Scientist: Which surface of the target does this binder cover? The target is an ATP-grasp domain-containing protein from Paenibacillaceae, and the binder is a helical miniprotein of 63 residues.

Target sequence: MATISQGRQLASKWAKTAVLLSDSRVSGHIPESRIYNNESLQSMLNKYGSVVMKPVVGAGGRGVIKVSKTGNTYSFFYYQKRRTELSFVALTAHINQVRKKRRYLIQRTIHLATISGRPIDYRVKVQKIGAHWHFRALVGRLARPGLFVTNLCRGGTQLTAAQGIARSLSVKSVRTKKNEMKRITRICSQLLENKFPGITLLGFDYGIDRSGHIWIFEVNTRPQ

Starting binder: SLKRRARRRVRREIRRYFRERGEDALDPYAAQLALLRRLQRESRSIGRRITLEDFYEVLSELL

Structure prediction before any mutation:
């Protein structure tokens, strides 16, 4: 039996993402994503300059790789490791050393609003209770200085969502951005429940870019 | 109605909790359940009528 910590459909980031991409009410909140292969990586880097790569199955920001292109050379970032001025062949060698045989997703990099240069994102937790989805949490997560991941177990700092939005965008944006994340979450939860009956607990990782646009980076069925 | 009274009590107490301890003090699930259980036991006239759904419906509005 394969590991049961993640069911095939419930554990796959791609399966959940595909459902959300099928609905125009929320598809504009999902950064462009593709299944990793060399062609997709090159295409996405040519188009966006920078991408984030993550395992199709996984959690906690494990195995996340950031890749960028500058001119004709490539840069690879993995935890504290940094390799620059790589050829594409050298880049893929570093990528394959990390991913081994795991399937990876390539996702467009979003330039998040920051607090003193530190990225901030948001976790929204919802639970189906009776006939309706209810919010359990809406929190901000501030990245440890020097890291691009915001997980608390990696030295990130938890804030209220109000503090995060006020300090990275504006006080005036707080209510609007909280309400937008809640609205998007309700739509997405309904879509995912319809496609995958039996889901009762969801966590959404949101980011807000410098223009105030809300992005969904990940949806988990076993949020922390 | 009794449901409306239960929700009004829950709203008042969550707002009080936020004022006294900060909004982030209620982020952990265990803290939420502890507050709910306390409200159910302390609210003699409506305590047995405060449900999990009442609590989270109000929390959803206040988050």
């Amino acid at each position: 039996m394969a590991t049961i910590s993640q069911g095939r459909q419930l554990a796959s980031k791609w399966a959940k993402t595909a459902v959300l991409l099928s609905d125009s009410r929320v598809s504009g909140h999902i950064p462009e994503s593709r299944i990793y292969n060399n062609e997709s990586l090159q295409s996405m880097l040519n188009k966006y300059g920078s991408v984030v790569m993550k395992p199709v199955v996984g959690a906690g920001g494990r195995g996340v790789i950031k890749v960028s292109k500058t001119g004709n050379t490539y840069s690879f970032f993995y935890y504290q490791k940094r390799r620059t001025e790589l050829s594409f062949v050298a880049l893929t060698a570093h990528i394959n050393q990390v991913r081994k045989k795991r399937r990876y997703l390539i996702q467009r990099t979003i330039h998040l609003a920051t607090i003193s240069g530190r990225p901030i994102d948001y976790r929204v937790k919802v639970q189906k209770i009776g006939a309706h989805w209810h919010f359990r949490a809406l929190v901000g997560r501030l990245a440890r200085p020097g890291l691009f991941v915001t997980n608390l177990c990696r030295g990130g700092t938890q804030l209220t969502a109000a503090q995060g939005i006020a300090r990275s965008l504006s006080v005036k944006s707080v209510r609007t951005k909280k309400n937008e994340m809640k609205r998007i979450t309700r739509i997405c939860s309904q879509l995912l429940e319809n496609k995958f009956p039996g889901i009762t607990l969801l966590g959404f990782d949101y980011g807000i870019d410098r223009s105030g646009h809300i992005w969904i980076f990940e949806v988990n069925t076993r949020p922390q | 109605s009794l449901k409306r009274r239960a929700r009004r009590r829950v709203r008042r107490e969550i707002r009080r909790y936020f004022r006294e301890r900060g909004e982030d003090a209620l982020d952990p699930y265990a803290a939420q359940l502890a507050l709910l259980r306390r409200l159910q036991r302390e609210s003699r006239s409506i305590g047995r009528r405060i449900t999990l759904e009442d609590f989270y419906e109000v929390l959803s509005e206040l988050l």

Colleague: It lies mainly across strands carrying target residues I129, H134 through V139, and Q158, with loop residue T160 and helix residue K182 nearby. All structures and binding effects here are inferred by computation, not measured.

Scientist: The start is our working design until a candidate beats it. Compared with it, does the binder change L63→M improve binding?

Colleague: No, predicted binding declines sharply. L63, at the binder's tip, rests against target F135 and A137. With methionine, the binder has no reliable placement. Greasiness alone seems insufficient, so leucine's branched shape may matter.

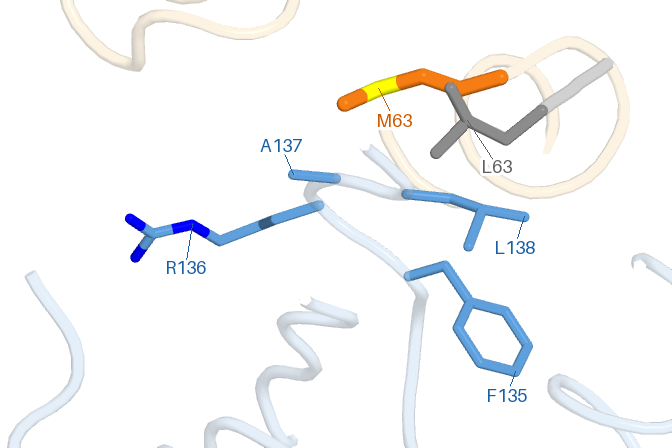
L63→M overlaid on the working design's pose, with the old side chain gray, the new one orange, and target F135, R136, A137 and L138 blue. Throughout, dashed lines are the polar contacts of just the one model drawn; only those that persist from model to model count as bonds in the text.

Scientist: Would D27→E strengthen the binder's grip?

Colleague: No, it greatly weakens the modelled grip. D27, in the binder's second helix, lies against target V139 and hydrogen-bonds to Q158. Glutamate keeps the charge but yields no convincing complex, suggesting that its extra length fits poorly.

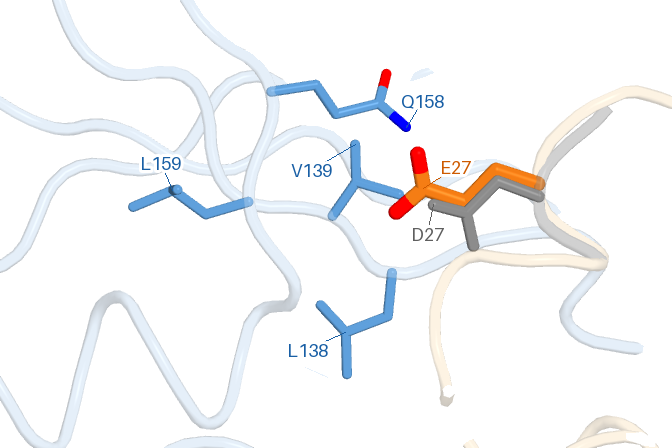
D27→E superimposed on the working design's pose, beside target L138, V139, Q158 and L159.

Scientist: Would E53→K be a gain or a loss?

Colleague: A predicted loss. From the binder's fourth helix, E53 grazes target I129, H132 and H134, while lysine grazes only I129. An acid may suit those histidines better than a positive charge does.

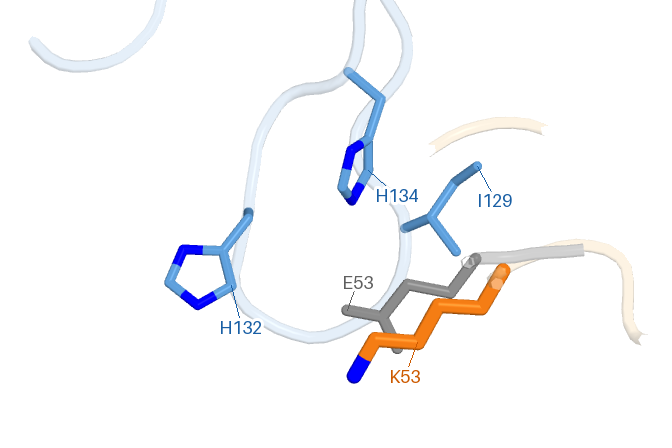
E53→K near target I129, H132 and H134.

Scientist: Give me a call on L52→G: keep, cut, or indifferent?

Colleague: Cut; computed binding worsens. Binder L52 sits against target I129, and glycine has no side chain to maintain that hydrophobic contact. It may also loosen the fourth helix. Binder E23 settles against target T160, apparently without compensating.

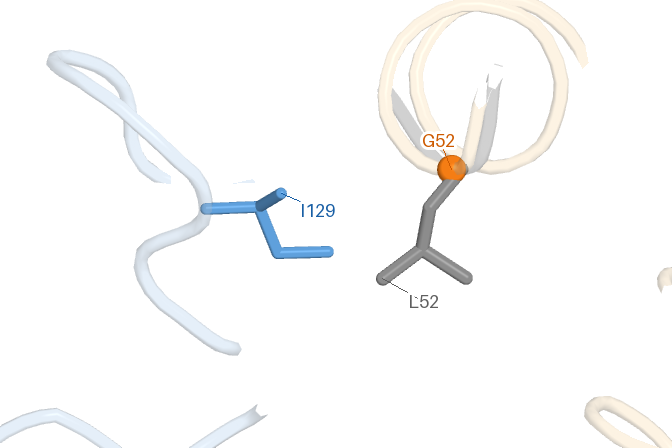
L52→G beside target I129.

Scientist: Is the L62→K candidate a stronger binder?

Colleague: No, it is predicted to be weaker. L62, late in the binder's fourth helix, only brushes target K178, and lysine makes no lasting contact. Repulsion between the lysines is plausible, though so faint a contact explains little.

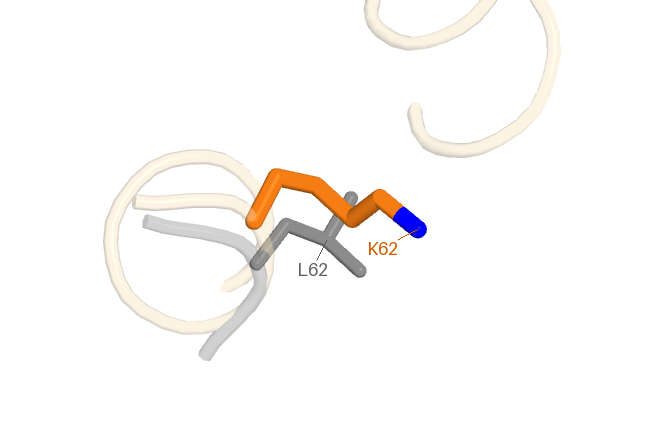
L62→K, with no target residue close enough to show.

Scientist: Is L63→V bad news for binding?

Colleague: Yes, predicted binding suffers. Valine gives up leucine's packing against target F135 and A137, probably because it is too short. Its backbone hydrogen-bonds to target K182, and binder S60 gains contact with target H134, but these seem not to cover the loss.

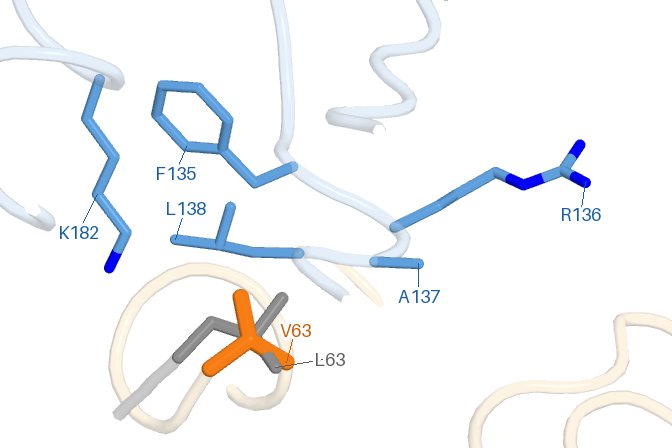
L63→V with target F135, R136, A137, L138 and K182.

Scientist: Against the working design, does E53→P improve binding?

Colleague: No, modelled binding declines. Proline still skims target I129 and H134 but, like lysine, loses the light touch on H132. Lacking a backbone amide hydrogen, it may also disturb the binder's helix.

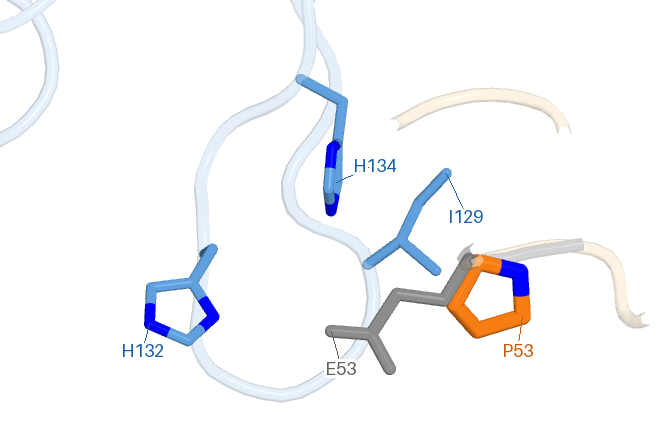
E53→P near target I129, H132 and H134.

Scientist: Would E61→D tighten the grip?

Colleague: No, predicted binding stays roughly where it was, so E61 remains. Either acid at this fourth-helix position only just reaches target K182, so shortening it probably sacrifices little.

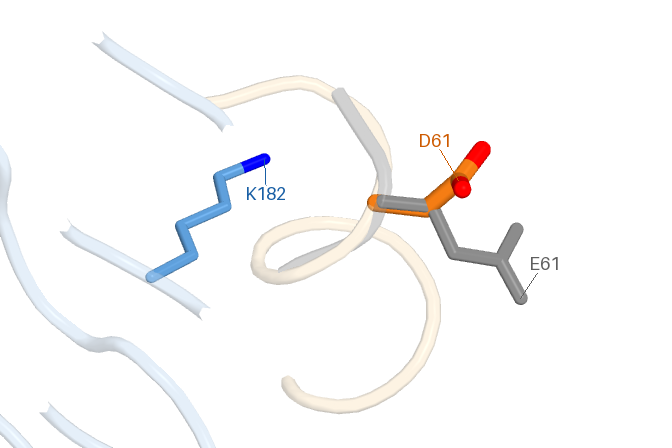
E61→D beside target K182.

Scientist: Is L63→K a gain or a loss?

Colleague: A large computed loss. Leucine's contacts with target F135 and A137 give way to a complex with no dependable arrangement. A charged amine is probably a poor partner for that nonpolar patch.

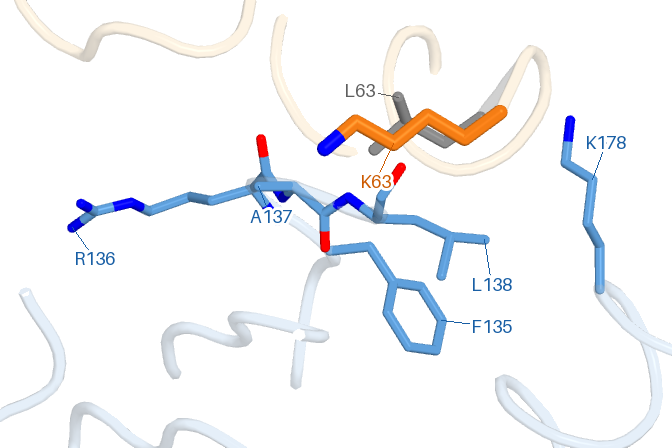
L63→K overlaid on the working design's pose, with target F135, R136, A137, L138 and K178.

Scientist: Keep, cut, or indifferent on L63→W?

Colleague: Cut; expected binding worsens greatly. The binder can no longer be placed with confidence. Tryptophan is hydrophobic, but its broad rings may not fit where leucine meets target F135 and A137.

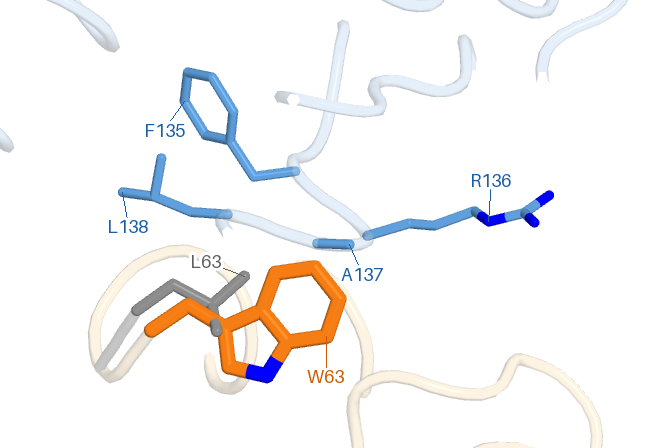
L63→W superimposed on the working design's pose, with target F135, R136, A137 and L138.

Scientist: Does E23→K make a stronger binder?

Colleague: No, a far weaker one in the prediction. E23, in the binder's second helix, lightly touches target T160, whereas the lysine candidate finds no settled position. That small contact hardly explains the drop, though reversing a charge on an already very basic binder might.

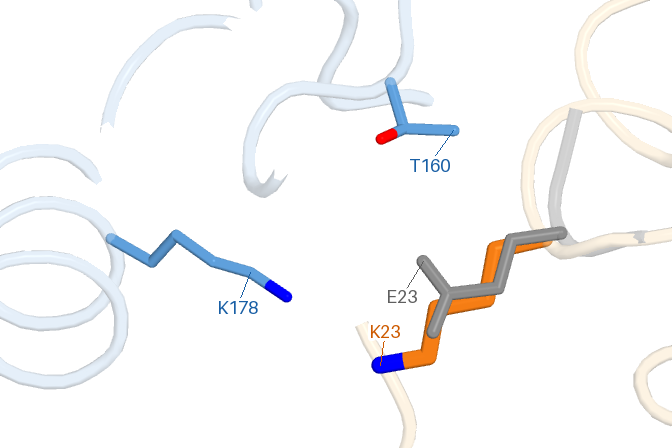
E23→K overlaid on the working design's pose, near target T160 and K178.

Scientist: Frankly, is E57→S bad news?

Colleague: No, good news: predicted binding rises, and S57 joins the working design. E57, in the binder's fourth helix, presses against target H134, which serine merely brushes. Binder L52 also loses its packing with target I129. Lost contacts don't explain a gain, though a shorter, neutral side chain may sit more comfortably here.

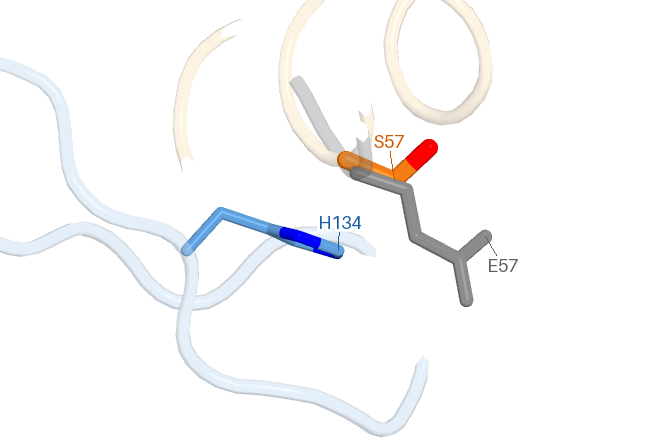
E57→S beside target H134.

Scientist: Compared with that new working design, does D27→S improve binding?

Colleague: Yes, computed binding improves, so S27 is carried forward too. Aspartate's packing with target V139 and hydrogen bond to Q158 become glancing contacts with R136, A137, V139 and Q158. Given glutamate's result, this spot may prefer something small, and serine would also avoid the cost of partly burying a charge.

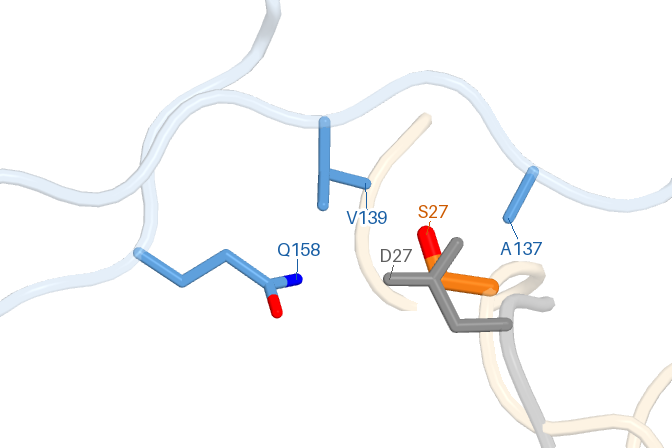
D27→S near target A137, V139 and Q158.

Scientist: Would D24→L strengthen the hold on the target?

Colleague: Yes, it strengthens predicted binding and enters the working design. D24, in the binder's second helix, hydrogen-bonds to target Q158 and leans on T160. Leucine trades that bond for packing across V139, Q158, L159 and T160, and binder L52 regains target I129. Covering this partly hydrophobic patch seems worth more than the polar bond.

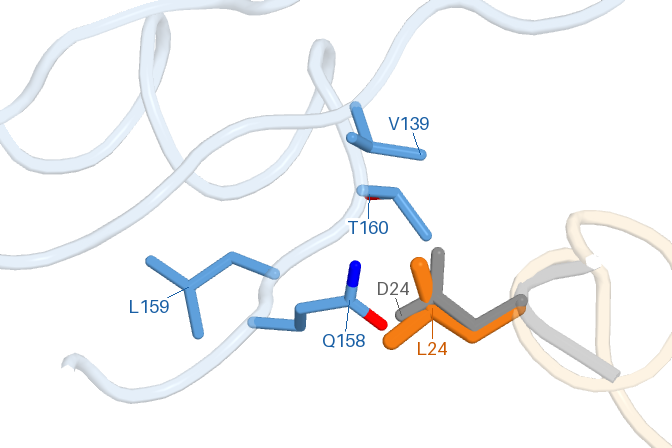
D24→L with target V139, Q158, L159 and T160.

Scientist: Would Q32→F be a gain or a loss?

Colleague: A large predicted loss. Q32, in the binder's third helix, hydrogen-bonds to the backbone of target R136. Phenylalanine rests against R136 but cannot make that bond, and binder Y29 loses its own packing there. New hydrogen bonds, from the binder's S27 backbone to target R136 and from binder Y56 to target Q127, apparently cannot replace what glutamine provides.

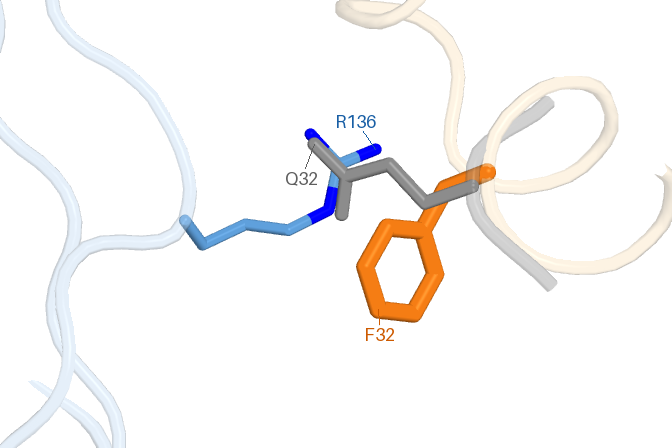
Q32→F beside target R136.

Scientist: What is your call on E61→V: keep, cut, or indifferent?

Colleague: Indifferent; modelled binding is flat, and E61 stays. Valine grazes target K182 just as glutamate does, suggesting that the charge contributes little here.

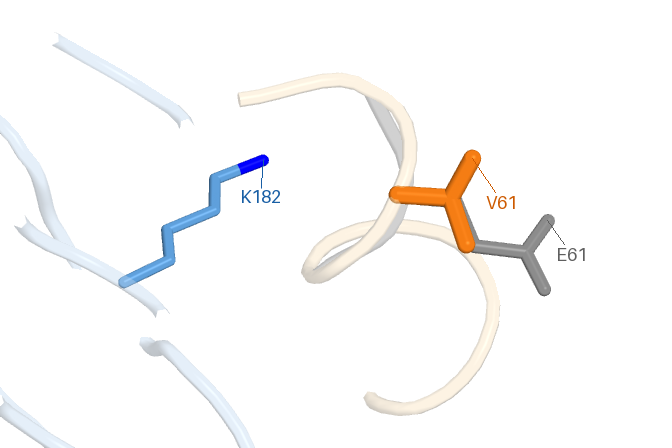
E61→V beside target K182.

Scientist: On the present working design, does E61→D give a stronger binder?

Colleague: No, it is expected to bind about as well, and is not adopted. Both acids again make only marginal contact with target K182, consistent with a tolerant position at the rim.

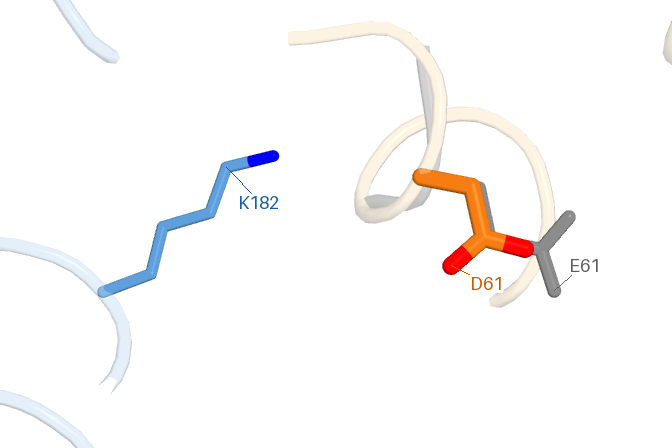
E61→D near target K182.

Scientist: Is S57→T bad news for binding?

Colleague: No, the prediction is neutral, so S57 stays. Threonine, also small and polar, brushes target H134 as serine does, and there seems to be room for its extra methyl group.

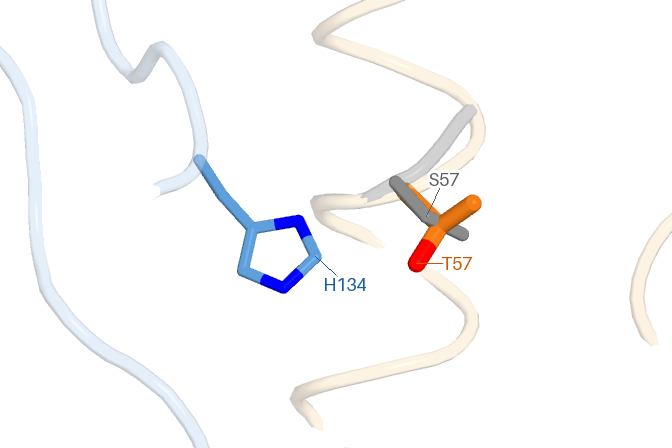
S57→T beside target H134.

Scientist: Which design comes out best overall?

Colleague: The one carrying D24→L + D27→S + E57→S. It is predicted to bind far better than the start, with a confidently modelled interface.

Final binder: SLKRRARRRVRREIRRYFRERGELALSPYAAQLALLRRLQRESRSIGRRITLEDFYSVLSELL

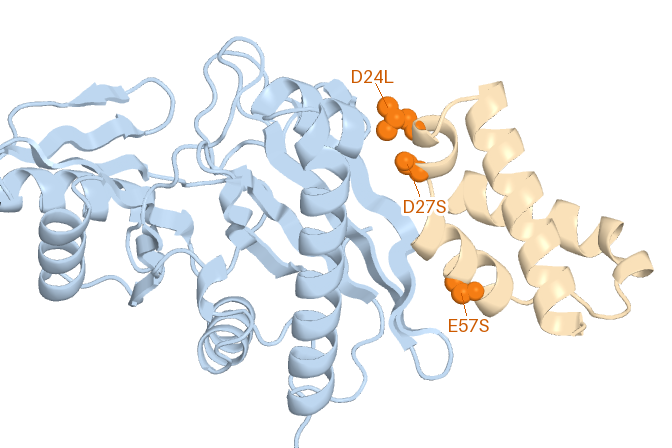
The whole final complex, with the target pale blue, the binder pale orange, and side chains that differ from the start as orange spheres.

Scientist: What does this target want from a binder?

Colleague: The predictions favor well-fitted hydrophobic contacts around hydrogen bonds to a target strand's backbone. Leucine suits binder position 24 against target V139 and Q158 through T160, position 52 against I129, and position 63 against F135 and A137. Binder Q32 and S60 bond to the backbone of target R136 and F135, respectively. Binder Y29, Y56 and L59 pack around target R136, though no candidate tests them or S60.

Elsewhere on the binder, the predictions favor small, neutral, polar side chains at 27 and 57, glutamate at 23 and 53, and leucine at 62, while 61 is tolerant. They argue against lysine at 23, 53 or 62, glycine at 52 and proline at 53, and against lengthening the acid at 27, exchanging Q32's hydrogen bond for a ring, or replacing L63.